# Designing a nanobody against Plasmodium ribosomal protein L17

A phenylalanine on one helix of 60S ribosomal protein L17 from Plasmodium is the landmark of this site, with the starting nanobody gathered around it. All structures and outcomes here come from computation rather than experiment.

Target: MYNGAKGAGVDLRVHFKNTYEAARAIRRMKLLEAKKYLNDVIEKKRCVPFRKYNGGVGRTNQAKEFNHTQGRWPAKSCKFLLNILDNVQANAEVNIYMK

Starting binder: QVQLVESGGGLVQPGGRLRLSCAASGFTGIIIMVQWYRQSPGTERELVAAIFIADGETDYGDSVKGRFTISRDNAKTTVYLEMNSLKPEDTATYYCSALGLDDDYWGRGTQVTVSS

Backbone model:
Amino acid sequence: MYNGAKGAGVDLRVHFKNTYEAARAIRRMKLLEAKKYLNDVIEKKRCVPFRKYNGGVGRTNQAKEFNHTQGRWPAKSCKFLLNILDNVQANAEVNIYMK
Amino acid sequence: QVQLVESGGGLVQPGGRLRLSCAASGFTGIIIMVQWYRQSPGTERELVAAIFIADGETDYGDSVKGRFTISRDNAKTTVYLEMNSLKPEDTATYYCSALGLDDDYWGRGTQVTVSS
Repeated sequence: MYNGAKGAGVDLRVHFKNTYEAARAIRRMKLLEAKKYLNDVIEKKRCVPFRKYNGGVGRTNQAKEFNHTQGRWPAKSCKFLLNILDNVQANAEVNIYMK
Repeated sequence: QVQLVESGGGLVQPGGRLRLSCAASGFTGIIIMVQWYRQSPGTERELVAAIFIADGETDYGDSVKGRFTISRDNAKTTVYLEMNSLKPEDTATYYCSALGLDDDYWGRGTQVTVSS
């Protein structure tokens, strides 16, 4: 009997949780600071602290700068946010963002 | 002054359909994601669906996948939840939430009741 790969769903919930935590990490940063940080996370030089969706998230010394212990390096979410921030600079909406 | 206002809730029979709307106003910044949550009395709030505003990617809770569809209008001012094949288990208060670069925003909720 063939069971197929019916259980192989896309884990979009991980992308939601990762993007939530990354977005909150950059919330208080100025635009250029946020871009630098997101690139540093992609290069694993700094982490995103996981505060709300922290179940099963490992500890890292990189979380110390955020006064926290748990963190990850969600590259997809960071690239997604970088694209948003790049569009902010290029867009008519720049005036309402990141002042 | 940022407001999220849900509408479209009501009483519907099992197997029925409803369309919820989340109208946004007063935003001065970027909204990253909009989500629908639901909560029945005595239970924890449950993520139902989410949409990533920049690229339109969507995510659904397991209990509603295939029955519910989250979408937005082209002006990005309203987010919808199309609810098909409704079951009594879908009875809850439905809340719209927005994750912005600046803050999190919540609506007041709209009641959905699925009952014979």

Numbering runs sequentially along each chain, without an antibody scheme. That landmark, target Phe16, meets binder Met33, Gln35, Leu47, Ala50 and Phe52. The site also offers a hydrophobic helix face, from Phe80 to Val88, and the positively charged Arg24 and Arg27. Every swap is in the binder, and each mutant is built on and compared with the current lead, initially the starting sequence.

## Asp55→Tyr

Problem: What does Asp55→Tyr in CDR2 do to predicted affinity?

Solution: It lowers it. Tyrosine rests against target Phe80 as aspartate did, but the pose shifts. Binder Ala54 loses target Phe80 and Ile84, and binder Ile30 loses target Val88, so the new ring appears to cost packing without adding any.

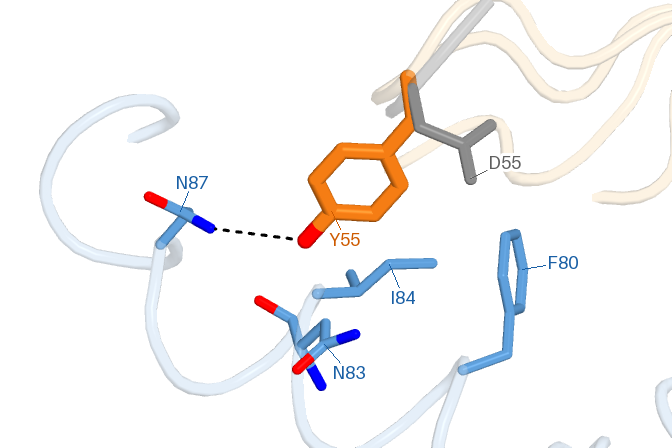
Asp55→Tyr near target Phe80 and Ile84, with the old binder laid onto the new pose, the old side chain gray, the new one orange and target residues blue. Each close-up shows one of several predicted models, with close polar atoms joined by dashes; the discussion ignores those that don't recur across predictions.

## Leu101→Phe

Problem: Would Leu101→Phe in CDR3 likely compromise the binder's hold?

Solution: Unlikely; the predicted hold stays about the same. Leucine contacts target Leu85 and makes a backbone hydrogen bond to target Arg27. In a shifted pose, phenylalanine reaches target Ile26, Leu81, Ile84 and Leu85 but lacks that bond, and the two effects may cancel.

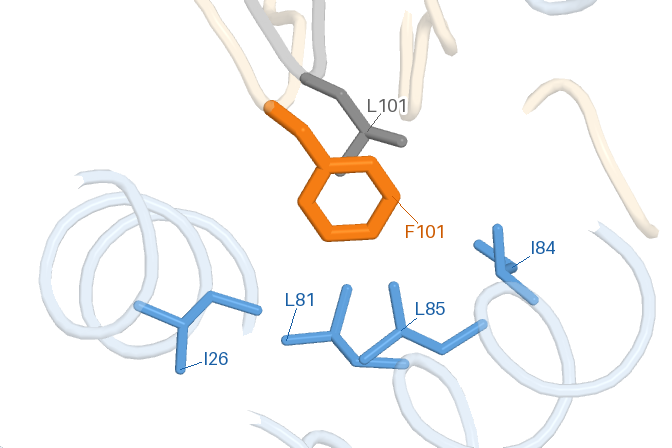
Leu101→Phe with target Ile26, Leu81, Ile84 and Leu85.

## Asp104→Arg

Problem: Is the CDR3 mutant Asp104→Arg a stronger or weaker binder than the current lead?

Solution: Much weaker, by prediction, and it cannot be placed reliably. Aspartate forms salt bridges with target Arg24 and Arg27, so reversing its charge probably turns attraction into repulsion.

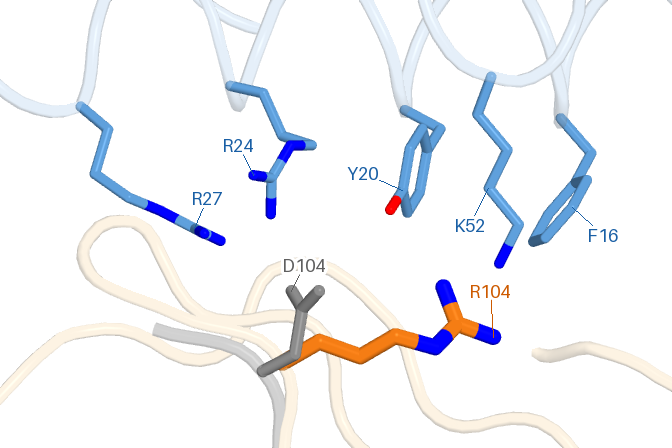
Asp104→Arg laid onto the earlier pose, near target Tyr20, Arg24 and Arg27.

## Glu57→Leu

Problem: How does Glu57→Leu in CDR2 affect computed affinity?

Solution: Affinity falls. Glutamate grazes target His15 and Lys76, while leucine only brushes target Leu12 and Phe80. The binder moves, and its Leu101 gains a backbone hydrogen bond to target Arg28. However, binder Ile32, Phe52 and Leu99 lose target Leu81, His15 and Tyr20 respectively, which seems the greater cost.

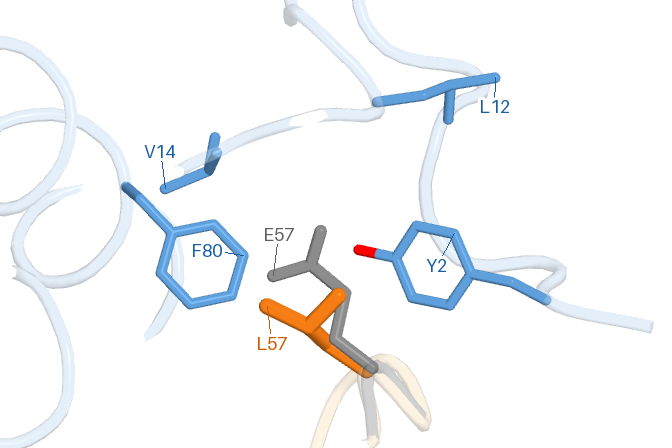
Glu57→Leu near target Leu12 and Phe80, with the old binder laid onto the new pose.

## Ala54→Ile

Problem: Is Ala54→Ile in CDR2 likely to loosen the binder's grip?

Solution: No, the modelled grip holds steady. Both side chains lie against target Phe80 and Ile84. The larger one fits but finds no new partner.

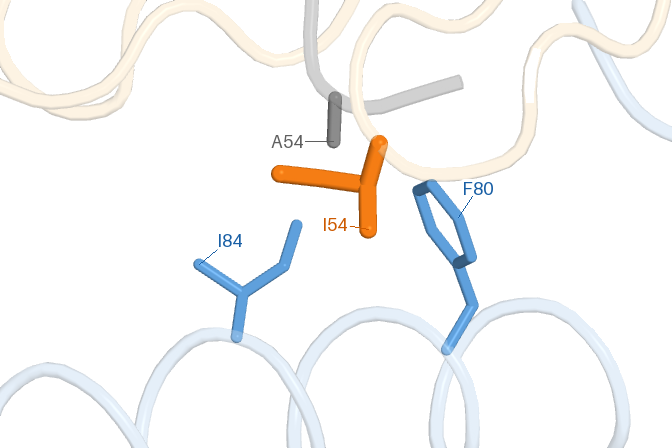
Ala54→Ile with target Phe80 and Ile84.

## Leu99→Arg/Asp104→Trp

Problem: With Leu99→Arg/Asp104→Trp in CDR3, is binding stronger or weaker?

Solution: It is predicted to be far weaker, with no trustworthy pose. The mutant gives up a leucine that sits against target Tyr20 and the aspartate that pairs with target Arg24 and Arg27, while bringing positive charge near those arginines. Either swap could be responsible.

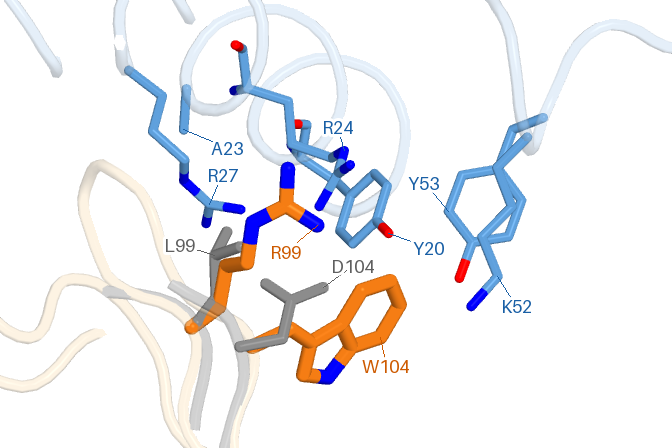
Leu99→Arg/Asp104→Trp laid onto the earlier pose, near target Tyr20, Arg24 and Arg27.

## Phe52→Trp

Problem: What does Phe52→Trp in CDR2 do to affinity?

Solution: It reduces predicted affinity. Phenylalanine touches target His15, Phe16, Thr19 and Phe80. Tryptophan keeps all but Phe16, the pose shifts, and binder Ala54 leaves target Phe80. The double ring may be too bulky here.

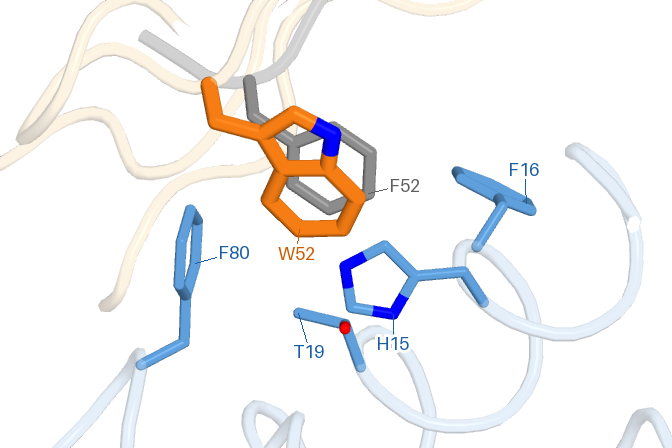
Phe52→Trp with target His15, Phe16, Thr19 and Phe80.

## Glu57→Gln

Problem: Would Glu57→Gln likely compromise the hold?

Solution: Unlikely; the computed hold is about unchanged. The pose shifts, and light contact with target His15 and Lys76 becomes light contact with Leu12 and His15. Given the leucine result, polarity seems to matter more than charge at this position in the current lead.

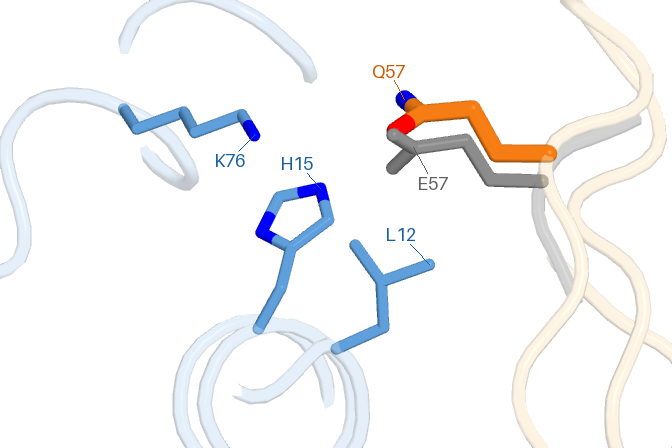
Glu57→Gln with target Leu12, His15 and Lys76.

## Ile30→Met/Leu101→Asp

Problem: Is Ile30→Met/Leu101→Asp, spanning CDR1 and CDR3, stronger or weaker than the current lead?

Solution: Far weaker in the model, which settles on no dependable pose. Isoleucine contacts target Val88 and Tyr97, and leucine contacts target Leu85. Putting a carboxylate against this oily surface is plausibly costly, although this mutant cannot separate the swaps.

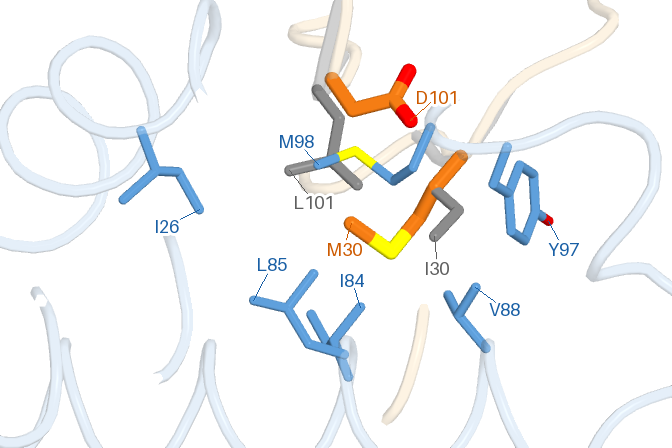
Ile30→Met/Leu101→Asp laid onto the earlier pose, near target Leu85, Val88 and Tyr97.

## Gly29→Tyr/Ile30→Met

Problem: What does Gly29→Tyr/Ile30→Met in CDR1 do to affinity?

Solution: Nothing meaningful; predicted affinity holds steady. Neither glycine nor tyrosine finds a lasting partner. Methionine only skims target Val88, where isoleucine packed against Val88 and Tyr97, and binder Ala54 loses target Phe80. Since methionine is tolerated here, Asp101 becomes the likelier cause of the previous drop.

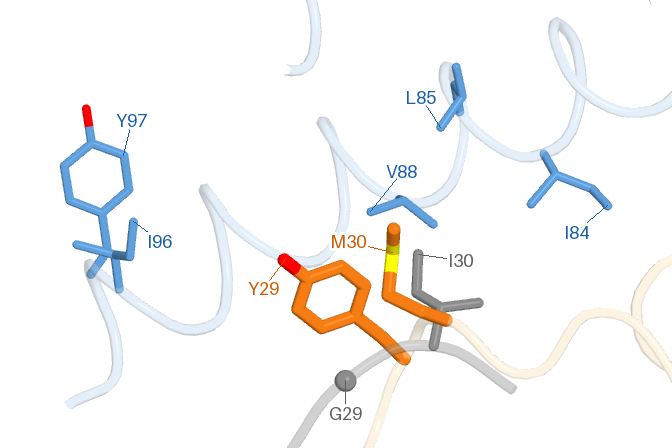
Gly29→Tyr/Ile30→Met with target Val88 and Tyr97.

## Leu99→Asp

Problem: Would Leu99→Asp in CDR3 likely weaken the hold?

Solution: Yes, severely by prediction, leaving the binding position uncertain. Leucine covers the ring of target Tyr20. Aspartate is shorter and prefers water, so it probably cannot do that job, even with target arginines nearby.

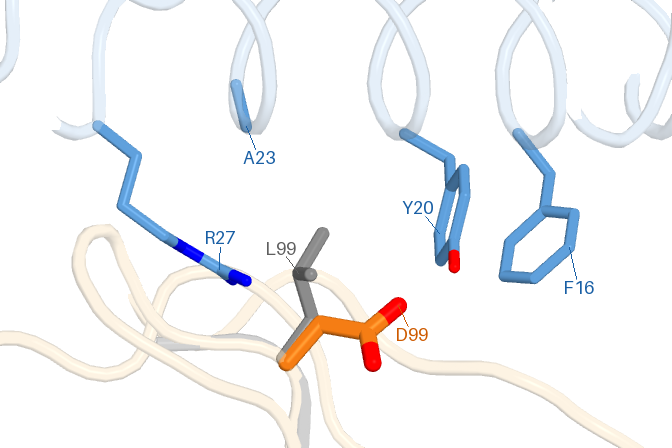
Leu99→Asp laid onto the earlier pose, near target Tyr20, Ala23 and Arg27.

## Ile30→Arg/Leu101→Glu

Problem: Is Ile30→Arg/Leu101→Glu a stronger or weaker binder?

Solution: Much weaker, as computed, and no convincing pose emerges. Charges replace the hydrophobic side chains that meet target Val88, Tyr97 and Leu85. This fits a preference for nonpolar partners, without showing which swap matters more.

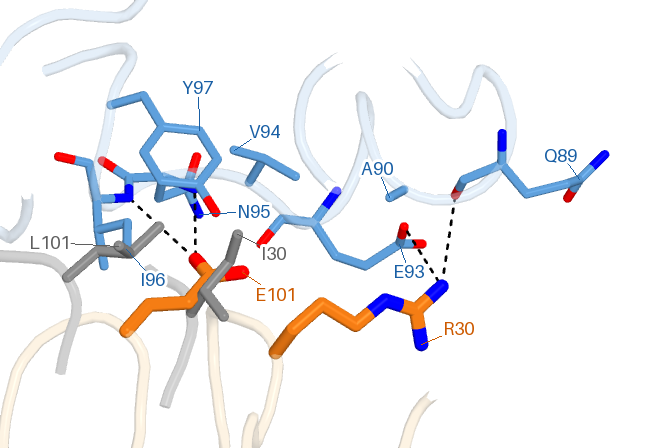
Ile30→Arg/Leu101→Glu with target Glu93, Val94 and Tyr97.

## Thr28→Tyr

Problem: How does Thr28→Tyr in CDR1 change affinity?

Solution: Hardly at all, by prediction. Threonine has no stable contact, and tyrosine just reaches target Tyr97, while binder Ala54 loses target Ile84. So glancing a contact apparently adds little.

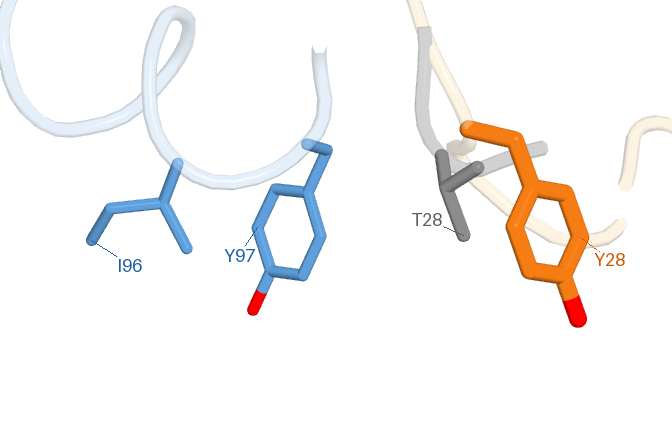
Thr28→Tyr with target Ile96 and Tyr97.

## Asp55→Gly

Problem: Would Asp55→Gly likely compromise the hold?

Solution: Yes, the predicted hold loosens. Without the side chain, contact with target Phe80 disappears and the binder shifts. Its Asp103 gains a salt bridge to target Arg27, and its Asp104 a hydrogen bond to target Tyr20. These apparently fail to compensate as binder Ala54 leaves target Phe80 and Ile84 and binder Gly100 loses its backbone hydrogen bond to target Arg27.

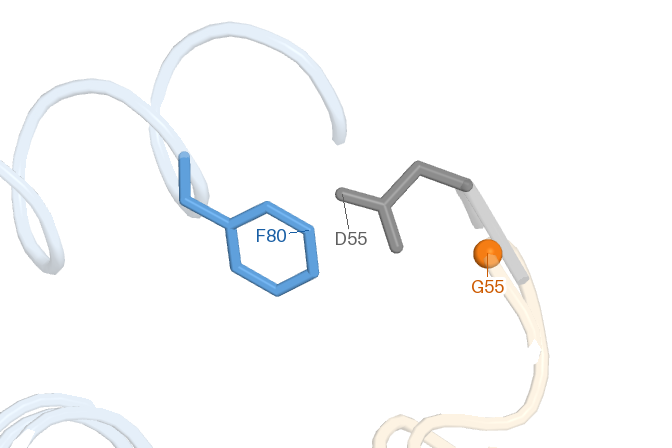
Asp55→Gly with target Phe80.

## Gly29→Val/Asp55→Ile

Problem: Is Gly29→Val/Asp55→Ile stronger or weaker than the current lead?

Solution: Weaker, in the model. Valine grazes target Tyr97, where glycine had no partner, and isoleucine keeps aspartate's contact with target Phe80. The pose shifts, separating binder Ala54 from target Phe80 and binder Gly100 from target Arg27. Neither swap is isolated, but the resemblance to the other Asp55 mutants suggests that aspartate helps seat CDR2.

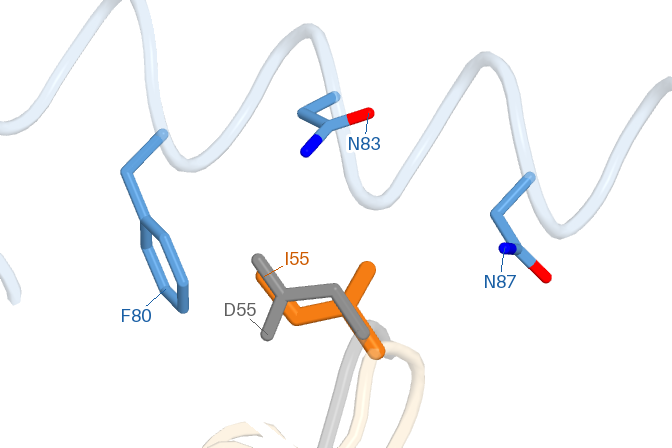
Asp55→Ile near target Phe80, Asn83 and Asn87, with the old binder laid onto the new pose.

## Phe27→Trp

Problem: What does Phe27→Trp in CDR1 do to affinity?

Solution: It raises predicted affinity, and this mutant becomes the current lead. Neither ring touches the target consistently, and binder Ala54 loses target Ile84, so the contacts do not explain the gain.

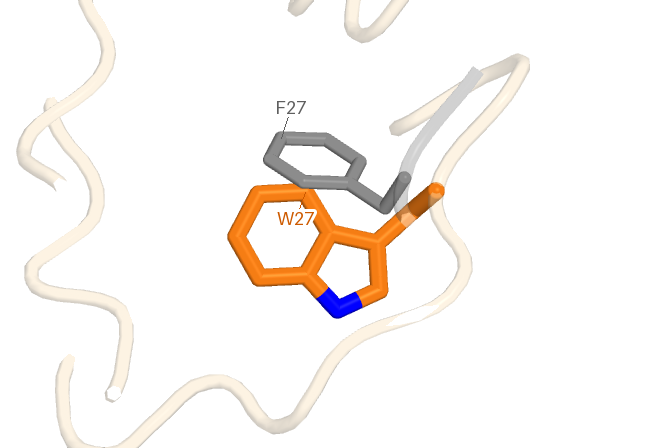
Phe27→Trp, with no target residue close enough to be drawn.

## Phe52→Leu

Problem: Would Phe52→Leu likely compromise the hold of the Trp27 lead?

Solution: Unlikely; the hold is predicted to tighten, and the swap is carried forward. Leucine keeps target Phe16 and Phe80 while releasing His15 and Thr19. In the shifted pose, binder Ala54, Asp55 and Glu57 gain packing with target Ile84, Phe80 and Phe16 respectively. A smaller side chain may let the whole loop settle closer, consistent with the setback from tryptophan at this position.

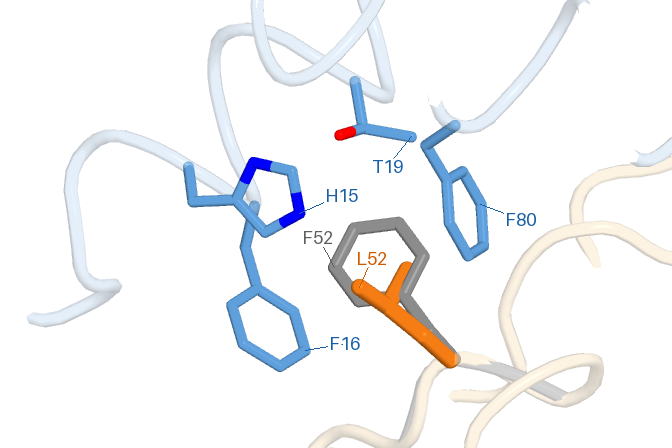
Phe52→Leu near target His15, Phe16, Thr19 and Phe80, with the old binder laid onto the new pose.

## Thr28→Trp/Gly29→Ser

Problem: Is Thr28→Trp/Gly29→Ser in CDR1 stronger or weaker than the current lead?

Solution: Stronger, by prediction, and both swaps join the lead. Neither original residue has a steady contact, nor does the new tryptophan, while serine lightly touches target Ile84, Val88, Asn91 and Val94. Binder Gln1 now packs against and hydrogen-bonds to target Tyr97, and binder Trp27 meets target Glu93, although binder Leu99 loses a contact with target Arg24. The pair may work by repositioning its neighbors, and neither swap can be credited alone.

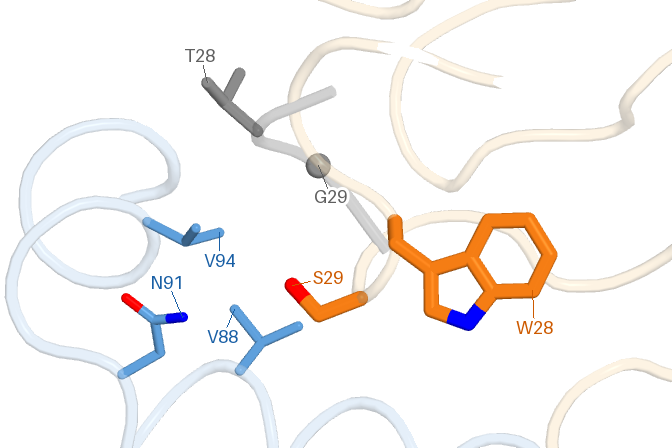
Thr28→Trp/Gly29→Ser near target Val88, Asn91 and Val94, with the old binder laid onto the new pose.

## Leu52→Ile

Problem: What does Leu52→Ile do to affinity?

Solution: It lowers predicted affinity sharply, so leucine stays. Isoleucine retains target Phe16 and Phe80 and adds His15, but binder Ala54 loses target Ile84, binder Glu57 loses target Phe16, and binder Gln1 loses its hydrogen bond to target Tyr97. The two side chains are isomers, so branching next to the backbone may be what disturbs the fit.

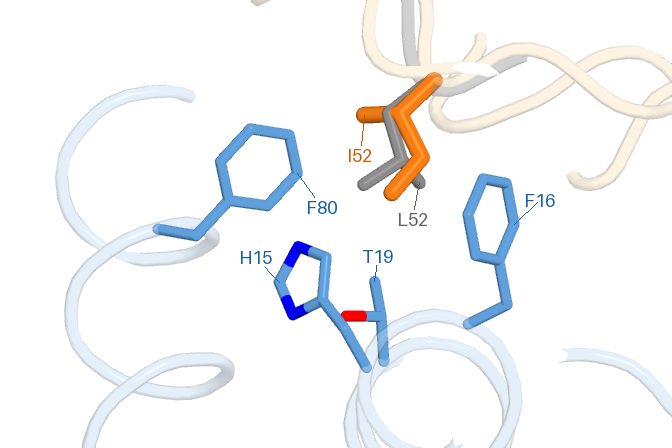
Leu52→Ile with target His15, Phe16, Thr19 and Phe80.

## What this target wants from a binder

The best design carries Phe27→Trp/Thr28→Trp/Gly29→Ser/Phe52→Leu. It is predicted to bind far better than the starting nanobody, with a confidently modelled interface.

Final binder: QVQLVESGGGLVQPGGRLRLSCAASGWWSIIIMVQWYRQSPGTERELVAAILIADGETDYGDSVKGRFTISRDNAKTTVYLEMNSLKPEDTATYYCSALGLDDDYWGRGTQVTVSS

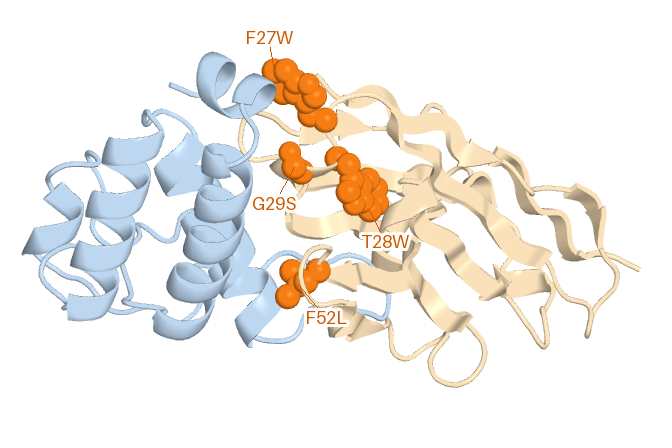
The final complex, with the target pale blue, the binder pale orange and the side chains that differ from the start as orange spheres.

The predictions favor a hydrophobic center with a carefully fitted shape. Binder Met33, Ala50 and Leu52 surround target Phe16, and Leu52, Ala54 and Asp55 meet target Phe80. Position 52 does best with leucine, position 54 accepts alanine or isoleucine, and position 55 favors aspartate. CDR3 supplies nonpolar cover, with Leu99 on target Tyr20 and Ala23, and Leu101 on target Ile84, Leu85 and Met98; phenylalanine is also tolerated at 101.

Around that center, the models favor acidic partners for the target's arginines. Binder Asp104 pairs with target Arg24 and Arg27, supported by backbone hydrogen bonds from Gly100 and Asp103 to the latter. In the final design, binder Glu57 and Asp59 pair with target Arg13. At the CDR1 edge, Trp27, kept alongside Trp28 and Ser29, lies against target Glu93, Val94 and Tyr97, and binder Gln1 also engages Tyr97.

The predictions argue against reversing the charge at binder position 104, placing charges at 99 or probably 101, using tryptophan or isoleucine at 52, putting leucine at 57, and replacing Asp55.